The binder covered a surface formed mostly by β-strands and their adjoining loops on a DUF695 domain-containing protein from Niastella yeongjuensis. It was an 82-residue minibinder, and each mutant was made from, and compared with, the best design so far, termed the incumbent. All structures and binding outcomes described here were computed predictions, not measurements.

Target sequence: MAYLILTSNHSKTNNTKHYVGGQLLTDIRILAICKYEDAPGYYLFYCGADWNEFTDTYHDSIEDAIDQAEFEFANTHSDWIFTRK

Starting binder sequence: NVVRFRARSGGEPFILVLVMPGLSEEDMRELVRLVEERVQTSSLEEIVDTVVAFAARHRAALSVYPDKGAWVLRVRKLPPNQ

This is the structural model for those sequences.
Amino acid sequence: MAYLILTSNHSKTNNTKHYVGGQLLTDIRILAICKYEDAPGYYLFYCGADWNEFTDTYHDSIEDAIDQAEFEFANTHSDWIFTRK
Amino acid sequence: NVVRFRARSGGEPFILVLVMPGLSEEDMRELVRLVEERVQTSSLEEIVDTVVAFAARHRAALSVYPDKGAWVLRVRKLPPNQ
Repeated sequence: MAYLILTSNHSKTNNTKHYVGGQLLTDIRILAICKYEDAPGYYLFYCGADWNEFTDTYHDSIEDAIDQAEFEFANTHSDWIFTRK
Repeated sequence: NVVRFRARSGGEPFILVLVMPGLSEEDMRELVRLVEERVQTSSLEEIVDTVVAFAARHRAALSVYPDKGAWVLRVRKLPPNQ
């Protein structure tokens, strides 16, 4: 598992748009990558500052999830914090 | 829960993929019909607007992103009470 706390150094690119309840999501503060035993791929979760999950995307590898995050938020590629679980 | 379309936007063809985790079978059929009606005549932006409205009516989240040469519209049913 891995997470990343977005800062002012991680500029939004607006290359991907997320909508919840018909409204464009603008307050994504934390990204998390999770792998579950019962799924072959990796979830990229988009969270608020309190770690509440707004939505997710799904990827074939952790590298693809990291690349998607960089696609959406610049300068994130090397800032992930990897946890042992 | 995945449907692929060959779409046309501005005269340039592209692949559009609906991914619909957690939607009921009835809701999935409605969404597929809405998109199917539009993939030959509407822009990606117009299709996205239609799916945004659908997601609002059905308490679902929408993510729009490119993946592997296609545009993915991921419509995920939200848990109750959100």

In the starting model, binder strand 3 paired with the target backbone at K17 and Y19, while helix 2 lay against target Y19 and G22. Arginines on binder strand 4 reached target E53 and D56. All mutations below were in the binder.

Once V52A was made, the predicted interaction with the target was undermined. V52, in helix 2, had rested against target Y19 and G22, and the mutant could not be placed reliably. Alanine was probably too small to fill that space.

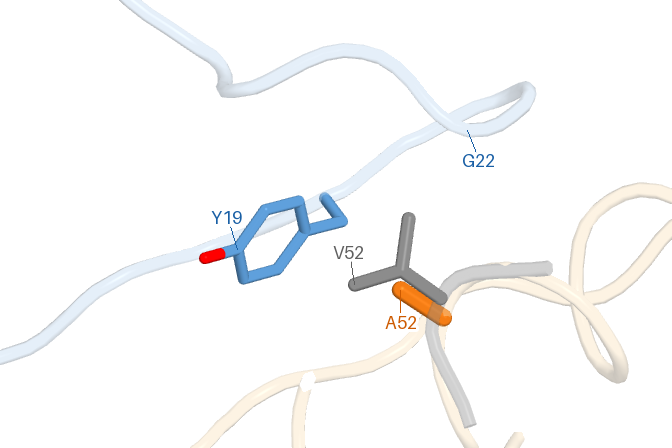
V52A beside target Y19 and G22, with the old side chain in gray, the new one in orange and target residues in blue. Dashes in these pictures mark polar contacts in a single prediction; some don't hold up in repeat predictions, and the text doesn't count them.

The computed binding call for L62I was a loss. L62, in strand 3, had engaged target Y19 through both backbone hydrogen bonding and side-chain packing. No dependable binding mode emerged with isoleucine, whose branch next to the backbone may have fitted the tyrosine less well.

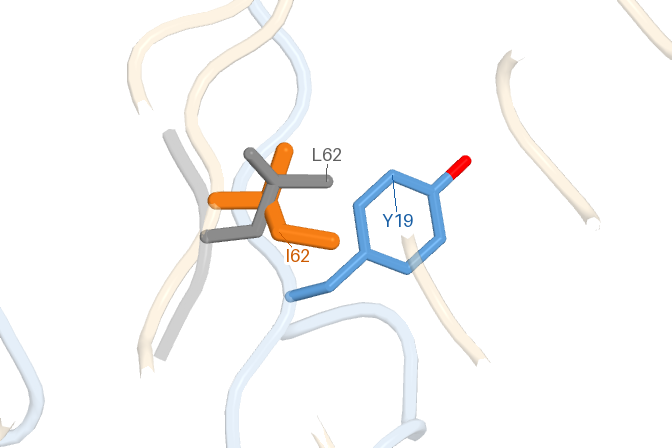
L62I beside target Y19.

For the A55S mutant, binding was expected to be stronger than the incumbent's. A55, in helix 2, had made no consistent contact, whereas serine grazed target G21 and G22. Binder A60 also gained a backbone hydrogen bond with target G21, and binder R74 settled against target T57. A small hydroxyl plausibly suited the exposed backbone of this glycine loop. A55S was carried forward.

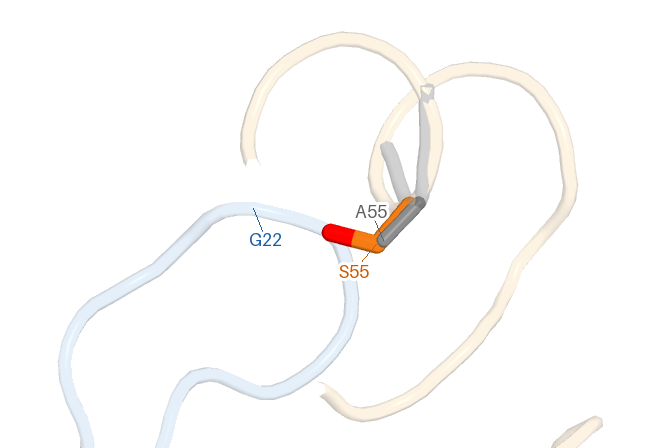
A55S beside target G22.

When L62I was made on this new incumbent, the modelled interaction was weakened. Isoleucine retained both the backbone pairing and the packing with target Y19, so the contacts did not explain the loss.

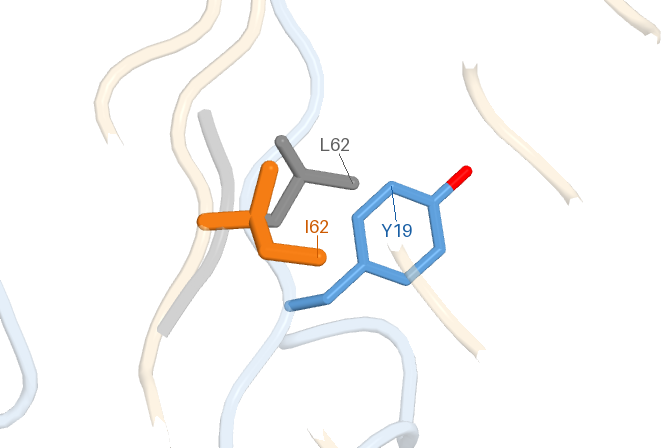
L62I and target Y19.

The predicted call for G11N, L23F, P66Q and D67V together was a gain. Binder loop positions 11 and 23 had no stable target contact before or after. In strand 3, Q66 gave up the proline's packing against target F71, and V67 brushed target Y58, which the aspartate had not engaged. Binder S63 gained a hydrogen bond to target T55, and binder Y65 left target T16 to lie against H59 and hydrogen-bond to the Y58 backbone. Binder A61 lost its packing with target V20, and binder R74 its hydrogen bond to the target D56 backbone. Strand 3 may have become better seated, although no single mutation could be credited. All four were kept.

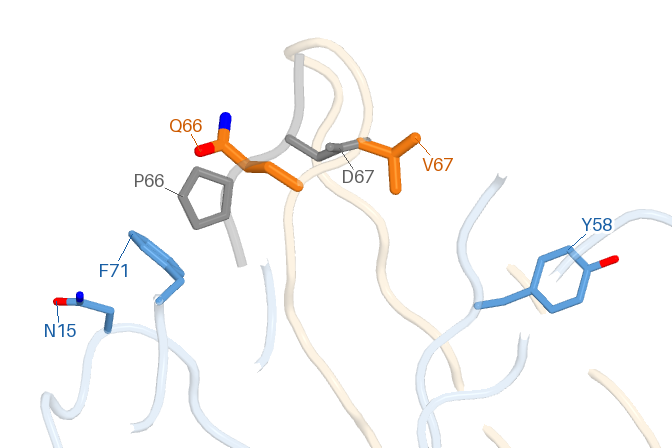
P66Q and D67V with target N15, Y58 and F71.

For N1G, binding was expected to be on par with the incumbent's. Neither residue at the start of binder strand 1 engaged the target, and N1 was retained.

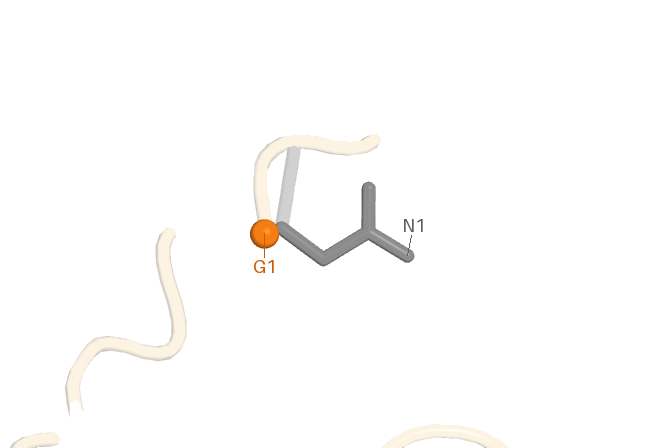
N1G, with no target residue near enough to be drawn.

Once R74K was made, the predicted interaction was severely undermined. R74, in strand 4, had lain against target D56 and formed a salt bridge with it, and the mutant had no well-defined placement. Because lysine keeps the positive charge, the site probably depended on arginine's longer reach or its flat, hydrogen-bonding guanidinium group.

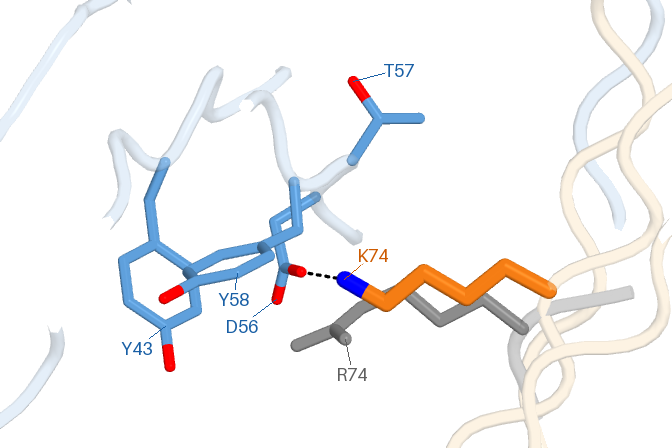
R74K with target Y43, D56, T57 and Y58.

The computed call for A60I, A61F, Y65R and R76V was a large loss. In strand 3, A60 had paired with the target G21 backbone, A61 had skimmed target Y19, V20, F54 and T55, and Y65 had engaged target T57, Y58 and H59. In strand 4, R76 had formed salt bridges with target E53 and D56. The mutant's position on the target was uncertain. Crowding at positions 60 and 61 or removal of the tyrosine could have contributed, but the effects were not separable.

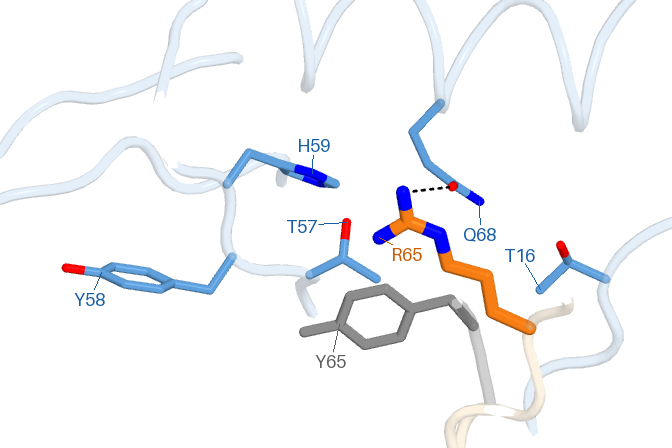
Y65R with target T16, T57, Y58, H59 and Q68.

For L62V, binding was expected to be weaker than the incumbent's. Valine kept the backbone pairing and packing with target Y19, leaving no lost contact to blame. Like isoleucine, however, it is β-branched, which suggested that leucine's shape fitted this site better.

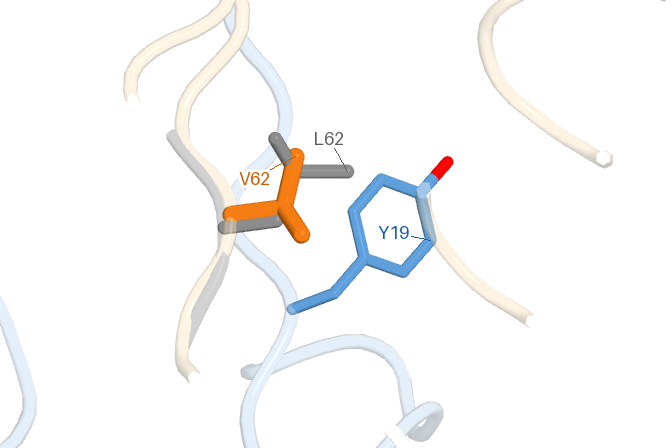
L62V beside target Y19.

With S55A made, the modelled interaction was greatly weakened. In the incumbent, S55 hydrogen-bonded to the backbone of target G22, and without the hydroxyl no reliable complex was obtained. The starting design had accommodated alanine, so the interface may since have come to rely on this bond.

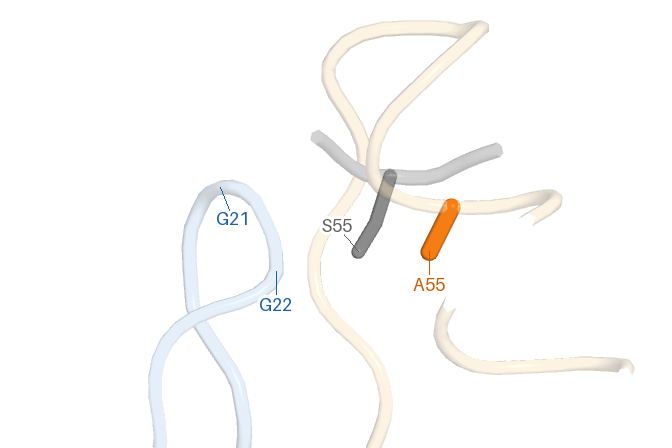
S55A beside target G21 and G22.

The predicted call for P21I was a gain. Neither residue at this strand 2 position made a lasting target contact, so the interface offered no explanation. Isoleucine favors β-structure and restores the backbone NH that proline lacks, and it may have steadied the binder's fold. P21I joined the incumbent.

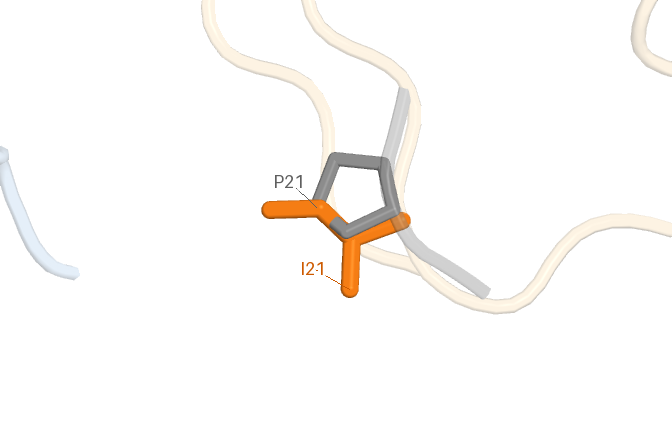
P21I, with no target residue near enough to be drawn.

For Y65V, binding was expected to be far weaker than the incumbent's. Binder Y65 had lain against target T57 and H59 and hydrogen-bonded to the Y58 backbone, and the mutant found no convincing placement. Valine suits a strand, but presumably could not replace the reach, ring surface and hydroxyl of tyrosine.

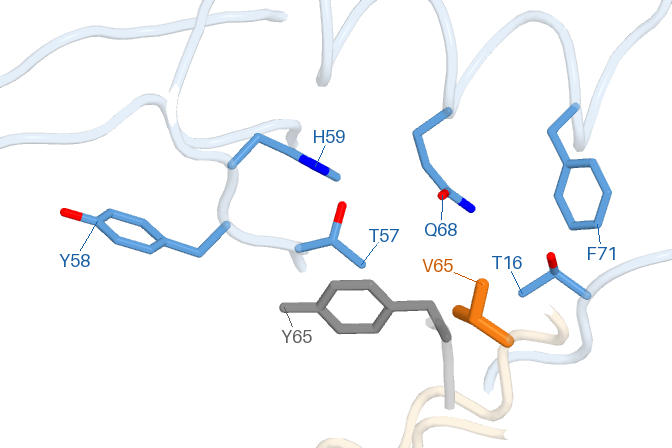
Y65V with target T16, T57, Y58, H59, Q68 and F71.

Once L62I was made in the background containing I21, the predicted interaction was undermined. Its contacts with target Y19 persisted, but neighboring binder A61 lost its packing against target T55. The β-branch may have shifted strand 3 subtly.

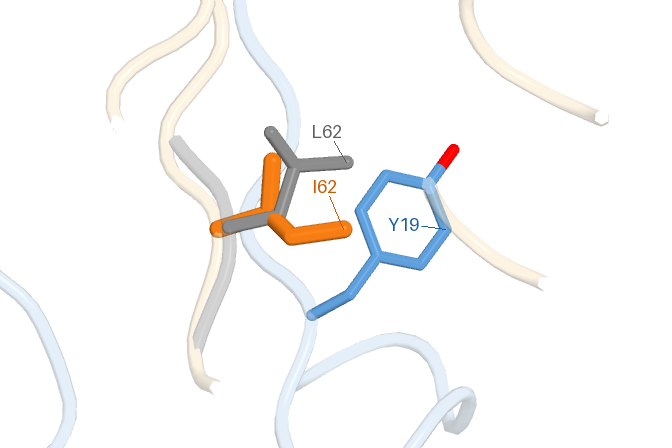
L62I next to target Y19.

The computed call for A61I, L62V, S63A and L78F was a large loss. Binder A61, L62 and loop residue L78 had rested against target T55, Y19 and V20, respectively. Binder S63 had hydrogen-bonded to target H18, T55 and the D56 backbone, which an alanine side chain cannot do. The complex could not be modelled with confidence. L62V had been unfavorable alone, and the missing hydroxyl or added bulk may have compounded its effect.

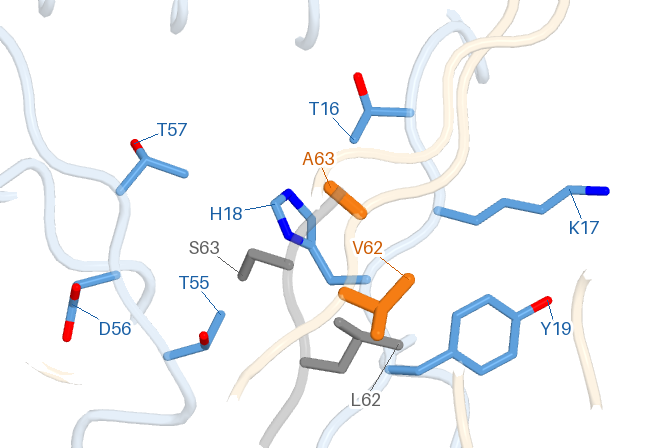
S63A and L62V with target T16, K17, H18, Y19, T55, D56 and T57.

For the mutant combining I21L, F23L, S55A and V67D, binding was expected to be far weaker than the incumbent's. Binder I21 and F23 had no stable target contact, V67 had lightly touched target Y58, and S55 had bonded to the target G22 backbone. No trustworthy arrangement emerged. Given the earlier result for S55A alone, that mutation might have sufficed, though the others could not be excluded.

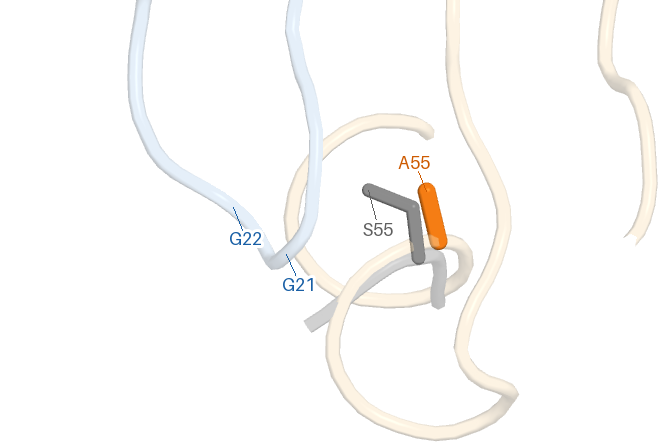
S55A with target G21 and G22.

Once A61K, V64S, Y65K and R76K were made, the predicted interaction was severely undermined. Binder A61 had packed against target T55, V64 had paired with the target K17 backbone, Y65 had spanned target T57 to H59, and R76 had formed a salt bridge with target D56. The mutant's binding mode was unresolved. Loss of the tyrosine was a plausible cause, as were a long, charged residue at 61 and a weaker strand former at 64.

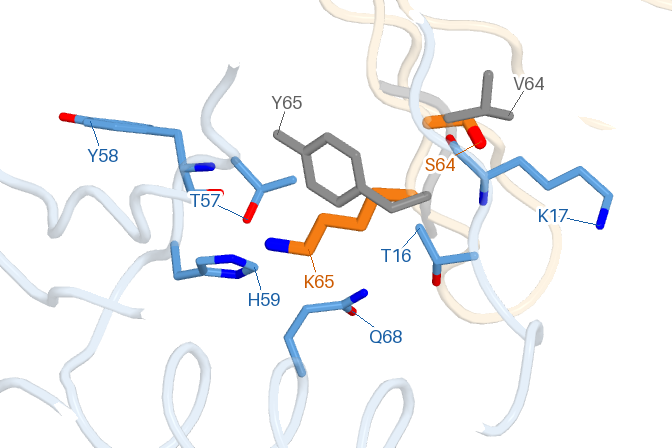
Y65K and V64S, laid onto the earlier design's pose, with target T16, K17, T57, Y58, H59 and Q68.

The predicted call for R76I was essentially no change. The salt bridge to target D56 gave way to glancing contact with T55 and D56. Binder R74 gained a hydrogen bond to the target D56 backbone, while binder S63 lost its own and binder A61 no longer packed against target T55. The charge at 76 thus appeared dispensable, perhaps because R74 still engaged the aspartate. The incumbent was retained.

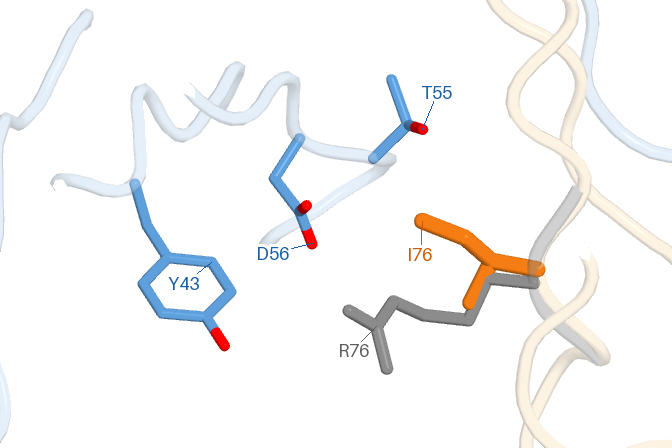
R76I with target Y43, T55 and D56.

The best design overall carried G11N, P21I, L23F, A55S, P66Q and D67V. It was predicted to bind far better than the starting design, and its interface was modelled with confidence.

Final binder sequence: NVVRFRARSGNEPFILVLVMIGFSEEDMRELVRLVEERVQTSSLEEIVDTVVAFSARHRAALSVYQVKGAWVLRVRKLPPNQ

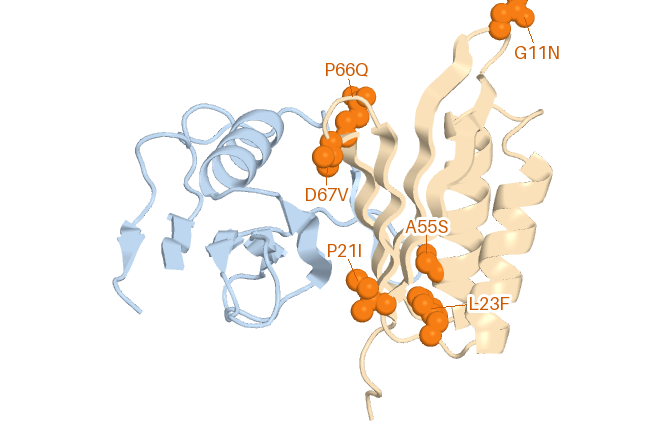
The final complex, with the target in pale blue, the binder in pale orange and side chains that differ from the start as orange spheres.

Overall, the predictions favored a binder strand that paired through A60, L62 and V64 with the backbone of target G21, Y19 and K17. Along it, they favored leucine at 62 against target Y19 and tyrosine at 65 against target T57 to H59. A small residue at 61 and serine at 63 also appeared suitable, although these were changed only in combinations. On either side of the strand, the preferred residues were valine at 52 against target Y19 and G22, serine at 55 for the target G22 backbone, and arginine at 74 for target D56. Binder position 76 tolerated isoleucine, and away from the interface isoleucine was preferred to proline at 21. The predictions argued against β-branching at 62, shrinking V52, removing the S55 hydroxyl or the Y65 ring, and substituting lysine for R74.